Designing a minibinder against N-acetylglutamate synthase

The binder covers an exposed strand edge on N-acetylglutamate synthase from Eubacteriales, a hydrophobic patch beside it, and several acidic side chains around the rim.

Target sequence: MYVAYINERIVGCGAISSFWGKEDESILLTIFVLPELHGKGIGQEIIKTLEKDEYFIRAKRIEIPASITACEFYKKMGYDYKDGLIKVDDEGCFRLEKFKEII

Starting binder, 75 residues: IKIKKFKTKFKFYMQKSGNPKKMIISFIKYLAVLHKEVGLSKQEAFDLLEIAFKNLDIDPTDDEIDIVAEEIMSQ

Computed backbone of the complex, before any changes:
Amino acid sequence: MYVAYINERIVGCGAISSFWGKEDESILLTIFVLPELHGKGIGQEIIKTLEKDEYFIRAKRIEIPASITACEFYKKMGYDYKDGLIKVDDEGCFRLEKFKEII
Amino acid sequence: IKIKKFKTKFKFYMQKSGNPKKMIISFIKYLAVLHKEVGLSKQEAFDLLEIAFKNLDIDPTDDEIDIVAEEIMSQ
């Protein structure tokens, strides 16, 4: 897990793990930012840091469960709706994904 | 901004849930492992939990969640 600090104060966090034990798929989890500090680029820096993690680098597909209010943020970071379907899953979240390009 | 990494081999089998209480209990277990095994301070763990409550819009005075958090973090 990565923890973000400003002036020794925790302002946010984020984690990445394998997706159901699959080595080529990963999931972003527990991405939280202090609500009063939203819009200051903290979430973007957390995502960029997670995208340098070994679990991100090894995966061809990265999934993220997102609240309705977070979907536009993740789309700006290069994630898109899973299977192109704009729907809420059984757990009440949207599922977004990113494919790593191999060139 | 400063970002610190806490690495664990703990397999976090989180069933993705729209139930905020289920998500927060899973997060508490994760924080407890980081505190116990990786050097996350107890204060850092509680600060992270507070941020999670705000993000999930959970009442921080929920006695059921507080009891679970106190029990896990006291180990």

The binder's first strand pairs with target M1 to Y5, while its second and third helices gather around target F32. Every structure and binding change here is a model's prediction, not an observation. Replacements are always in the binder, and each variant is compared with the reference, the best design so far.

What does I51V do in the third helix, where the isoleucine rests on target I10, V11, F32, V33 and L34?

Prediction: The modelled interaction is essentially unchanged, and the reference stays. Valine loses target I10 and V11 but keeps the rest, so a smaller hydrophobic side chain seems adequate.

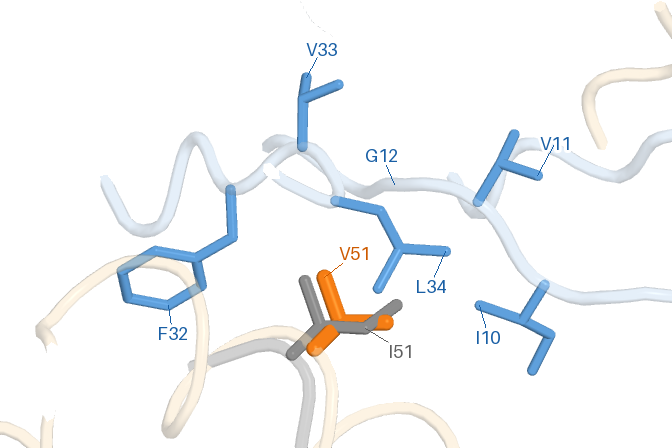
I51V near target I10, V11 and F32 to L34, with the old side chain gray, the new one orange and target residues blue. The close-ups each come from a single predicted structure, whose polar contacts are dashed; the discussion ignores those that don't recur across predictions.

How do K5I, G18R and F27L fare together? Binder K5 touches target Y2 and forms a salt bridge with D53, binder G18 hydrogen-bonds to target E91, and binder F27 lies against target M1, T30 and F32.

Prediction: The modelled interaction gets weaker, and the variant is dropped. The pose shifts, the isoleucine trades the salt bridge for wider packing, the arginine sits near positively charged target R95, and the leucine makes no lasting contact. Any of these could contribute.

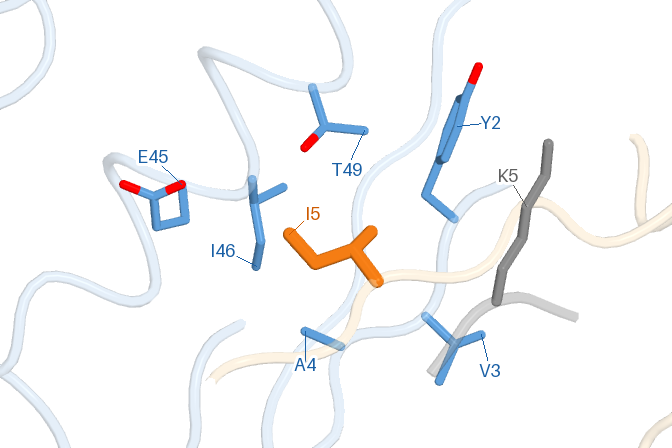
K5I near target Y2, A4, E45 and T49, with the old binder laid onto the new pose.

What follows from I1S, K11I and D47S? Binder I1 lies against target A4, I6, I42 and E45, binder K11 has no stable partner, and binder D47 grazes target I10.

Prediction: This variant is superior by the score and becomes the reference. Binder S1 hydrogen-bonds to target E45, binder I11 reaches target S17, and binder S47 settles against target I10. Removing charges at the contact edge may ease burial, though no replacement is tested alone.

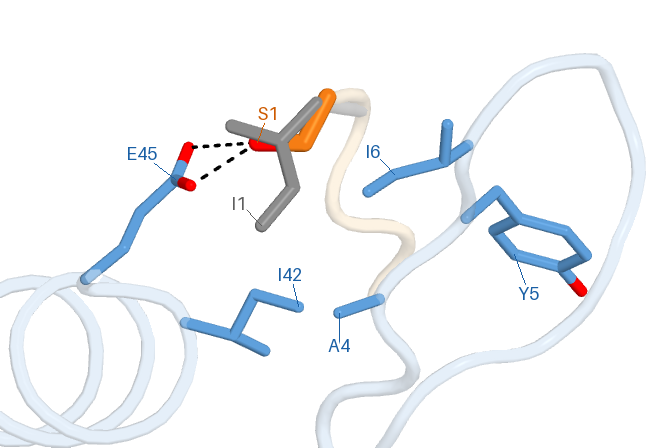
I1S beside target A4, I6, I42 and E45.

Does K16Q matter, in a loop where the lysine now touches target W20?

Prediction: The modelled interaction holds about level, so lysine stays. Glutamine instead meets target P65 and makes a backbone hydrogen bond with R95, apparently an even exchange.

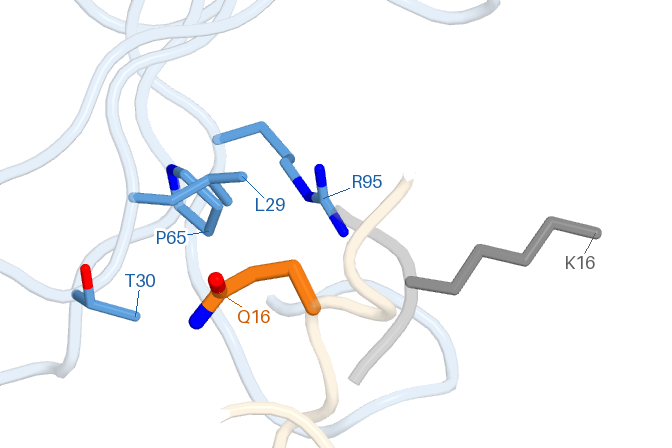
K16Q near target P65 and R95, with the old binder laid onto the new pose.

What about K7V, M14L and A52T? Binder K7 forms a salt bridge with target E54, binder M14 brushes target L29 and T30, and binder A52 sits against target F32.

Prediction: The variant is far inferior by the score and is discarded. The model cannot place it reliably, so there are no new contacts to read. Losing the charge pair or crowding target F32 are possible causes.

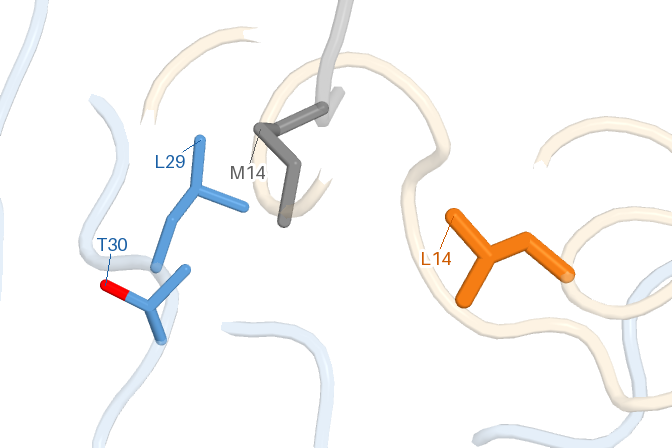
M14L near target L29 and T30, with the variant laid onto the earlier pose.

How does the binder respond to K5N, K16N and G18N? These positions contact target Y2 and D53, target W20, and target E91, respectively.

Prediction: There is little change by the score, and the reference stands. Binder N5 keeps target Y2 without the salt bridge, binder N16 touches target P65, and binder N18 bonds to the target E91 backbone and touches G92. The salt bridge may be dispensable, or its loss offset.

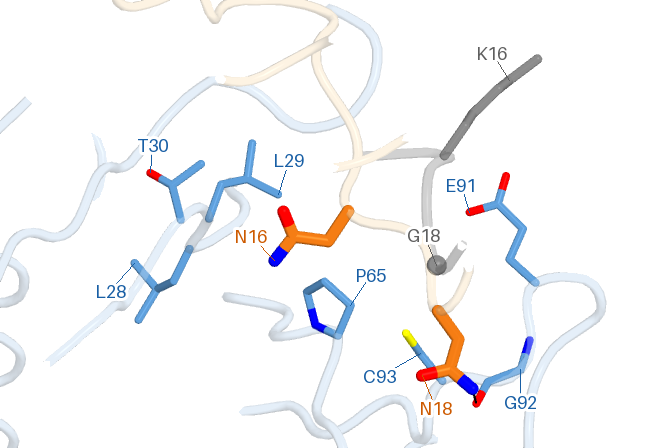
K16N and G18N near target P65, E91 and G92, with the old binder laid onto the new pose.

What happens with F12H, Q15R and K16Q? Binder F12 skims target S17, S18 and G21. Binder Q15 hydrogen-bonds to the backbone of target S18 and W20 and touches W20 and I27, while binder K16 also touches target W20.

Prediction: The modelled interaction gets stronger, and all three enter the reference. Histidine hydrogen-bonds to target S17, S18 and Y55, hydroxyl-bearing residues that suit a polar ring. Arginine lies on target W20, and glutamine touches target L29 and P65 and bonds to the T30 backbone. K16Q alone made little difference, so the gain probably needs at least one of the others.

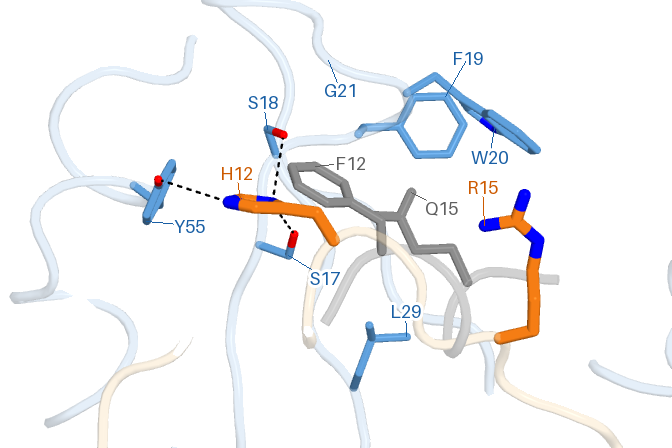
F12H and Q15R among target S17, S18, W20 and Y55.

What comes of Q16I, E44M and L48F? Binder Q16 has the contacts just described, binder E44 hydrogen-bonds to target Y5 and touches I10, and binder L48 nestles among target V3, I10 and C13.

Prediction: The variant is much inferior by the score, with no dependable pose, and is set aside. Isoleucine and methionine cannot make the old side chains' hydrogen bonds and phenylalanine may be too bulky, but these effects cannot be separated.

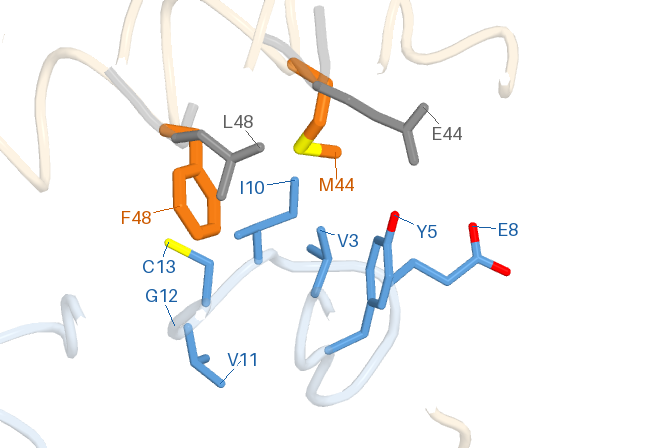
L48F and E44M near target V3, Y5, I10 and C13, with the variant laid onto the earlier pose.

Where do S1M, K7P and Q16E lead? Binder S1 bonds to target E45, binder K7 pairs with target E54, and binder Q16 meets target L29, T30 and P65.

Prediction: The modelled interaction weakens, so none is kept. Methionine swaps a hydrogen bond for packing, proline loses the salt bridge, and glutamate keeps glutamine's contacts. Binder H12 also loses its bonds to target S17 and Y55. The lost polar pairings are a plausible cause.

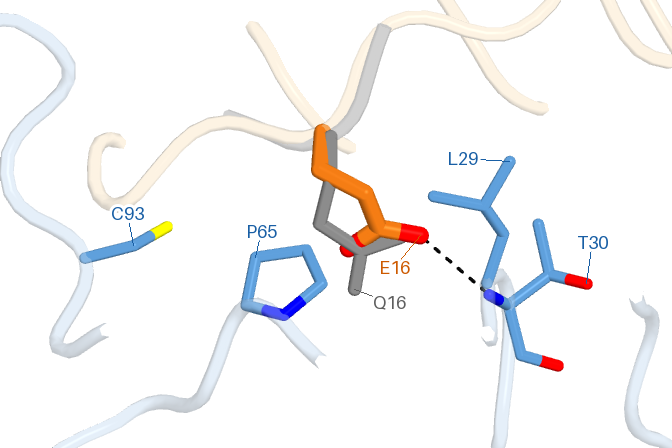
Q16E beside target L29, T30 and P65.

What is the effect of A52W, where the alanine faces target F32?

Prediction: The modelled interaction gets much weaker, and alanine stays. Tryptophan touches target T30 as well as F32, but binder H12 loses its bond to target S17 and its hold on Y55. The large ring probably disturbs the fit of the surrounding interface.

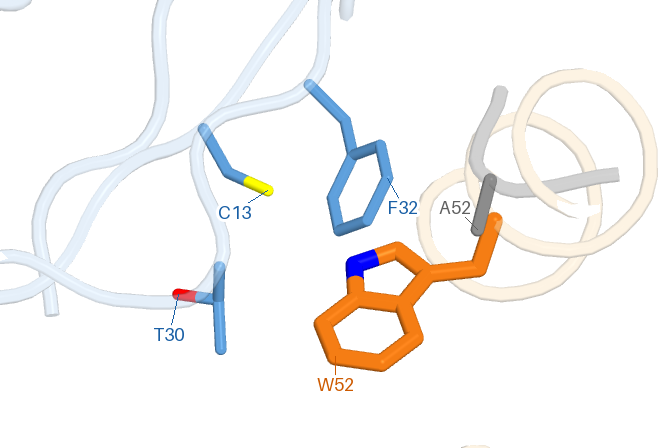
A52W beside target T30 and F32.

And S26R, at a second-helix position with no persistent target contact?

Prediction: Superior by the score, this variant becomes the reference. The arginine forms a salt bridge with target E91, likely because it is long enough to reach an acid that serine cannot. The gain comes even though binder H12 loses its bond to target Y55.

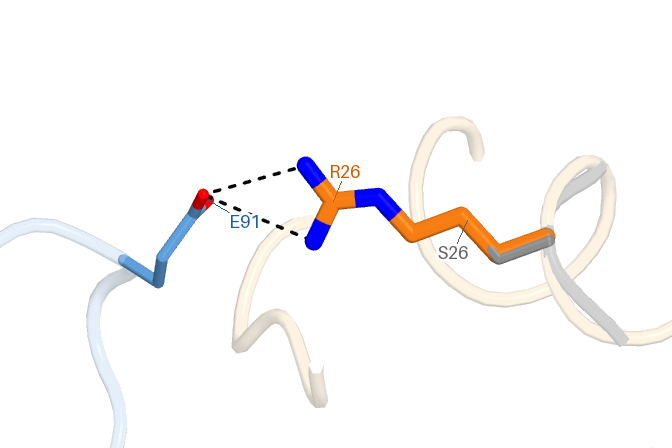
S26R with target E91.

How do G18A, S47D and I51T turn out? Binder G18 bonds to the target E91 backbone, binder S47 touches target I10, and binder I51 spans target I10, V11 and F32 to L34.

Prediction: The modelled interaction is far weaker, and the reference holds. Alanine and aspartate keep the old contacts, but threonine retains only target F32 and L34. Adding polarity against a hydrophobic patch could be costly, though this combination cannot show which replacement is responsible.

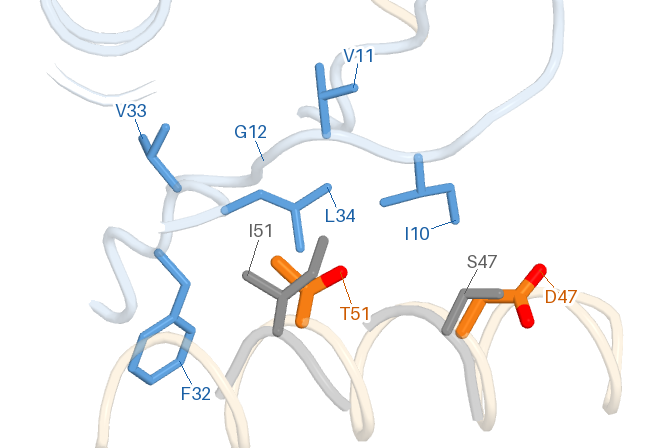
I51T and S47D near target I10, V11, F32 and L34.

Does K2R alter anything, given that the lysine pairs with target Y5 backbone to backbone?

Prediction: The two designs are roughly equal by the score, and lysine remains. Arginine keeps the pairing and also leans on target Y5, as binder K4 stops doing so. The backbone probably does the main work here.

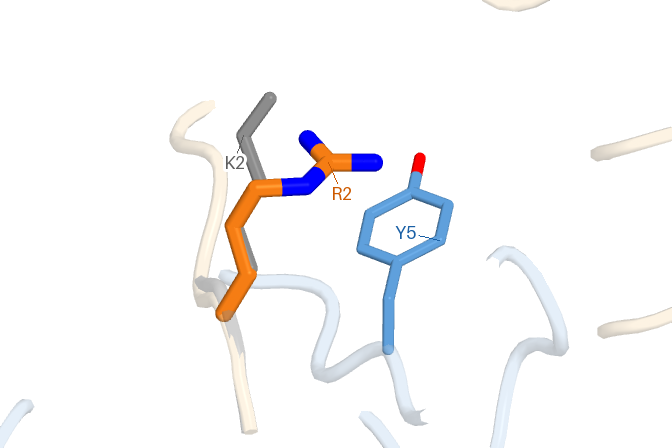
K2R beside target Y5.

What does R15E bring, where the arginine lies on target W20?

Prediction: This variant is inferior by the score, so arginine stays. Glutamate still touches target W20 but puts negative charge near E91, and binder H12 loses its bond to target S17. Repulsion may unsettle the loop.

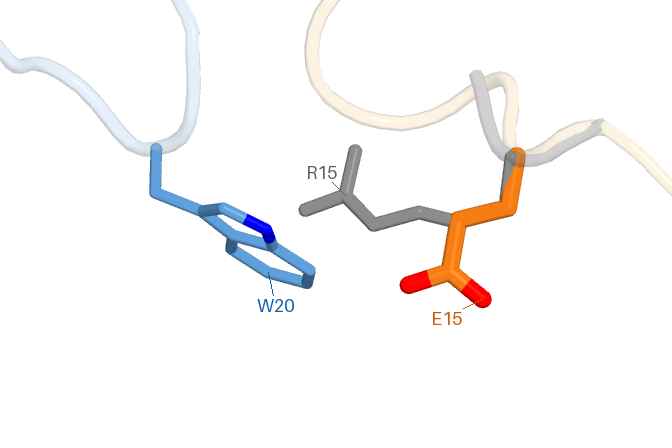
R15E beside target W20.

What results from S1M, A32V and I51T? Binder S1 bonds to target E45, binder A32 has no regular target contact, and binder I51 covers the patch around target F32.

Prediction: The modelled interaction weakens sharply, and the variant is not kept. Methionine again trades the hydrogen bond for packing, valine stays clear of the target, and threonine loses target I10 and V11. I51T is shared with an earlier large loss, making it a suspect.

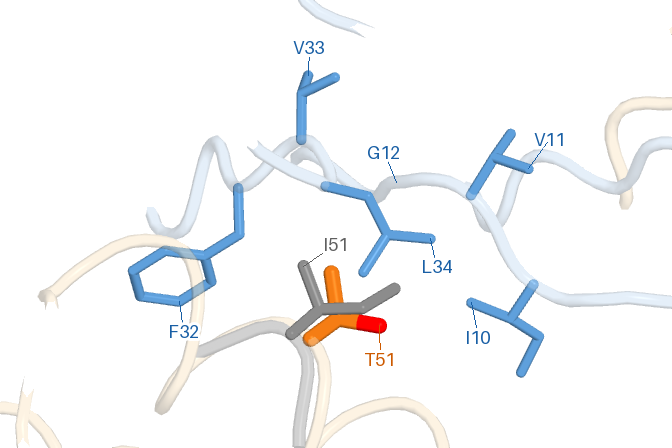
I51T near target I10, V11 and F32 to L34.

What does I51T do alone, replacing the isoleucine that touches target I10, V11 and F32 to L34?

Prediction: The modelled interaction again gets much weaker, and isoleucine stays. This replacement could therefore account for both losses in which it took part. Threonine touches target F32, V33 and L34, just as the similarly sized valine did without penalty in the starting design. The likely problem is burying a hydroxyl group against a nonpolar surface.

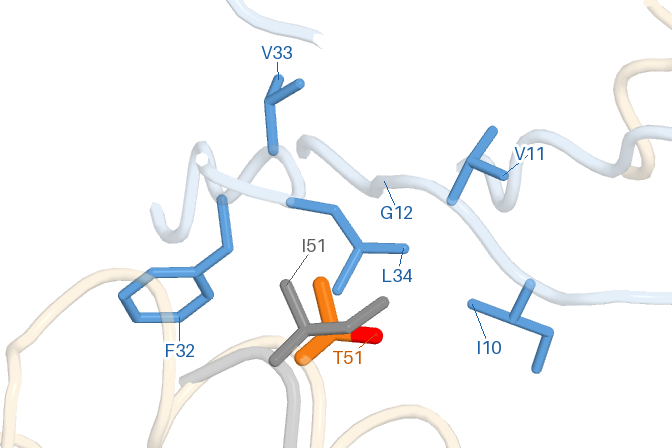
I51T alone, beside target I10, V11 and F32 to L34.

The best design overall carries I1S, K11I, F12H, Q15R, K16Q, S26R and D47S. It is far superior to the start by the score, and its interface is predicted with confidence.

Final binder: SKIKKFKTKFIHYMRQSGNPKKMIIRFIKYLAVLHKEVGLSKQEAFSLLEIAFKNLDIDPTDDEIDIVAEEIMSQ

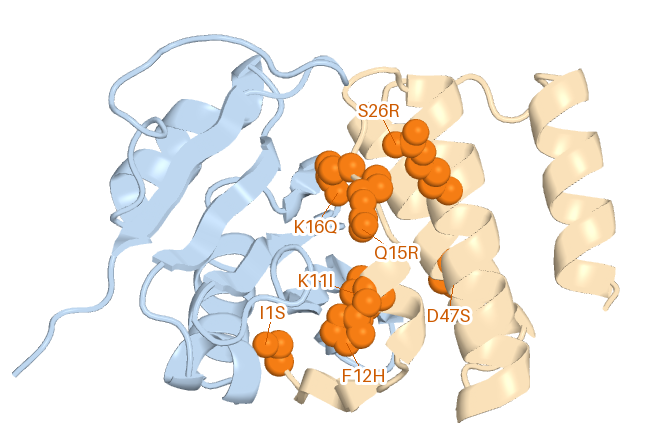
The final complex, with the target pale blue, the binder pale orange and side chains that differ from the start as orange spheres.

The predictions favor a binder that pairs its backbone at positions 2, 4 and 6 with the target's strand edge and covers the patch around target I10 and F32 with well-fitting nonpolar side chains. Position 51 wants isoleucine or valine, and position 52 suits the small alanine. Binder F27 and L48 also sit in this core, though they are changed only in combinations.

Around the rim, the predictions favor polar partners. Arginine at 26 pairs with target E91, and arginine is preferred to glutamate at 15, beside target W20. With less certain individual credit, binder S1 meets target E45, binder K7 meets target E54, and binder H12 meets target S17. The features to avoid are a hydroxyl at 51, a bulky ring at 52 and negative charge at 15.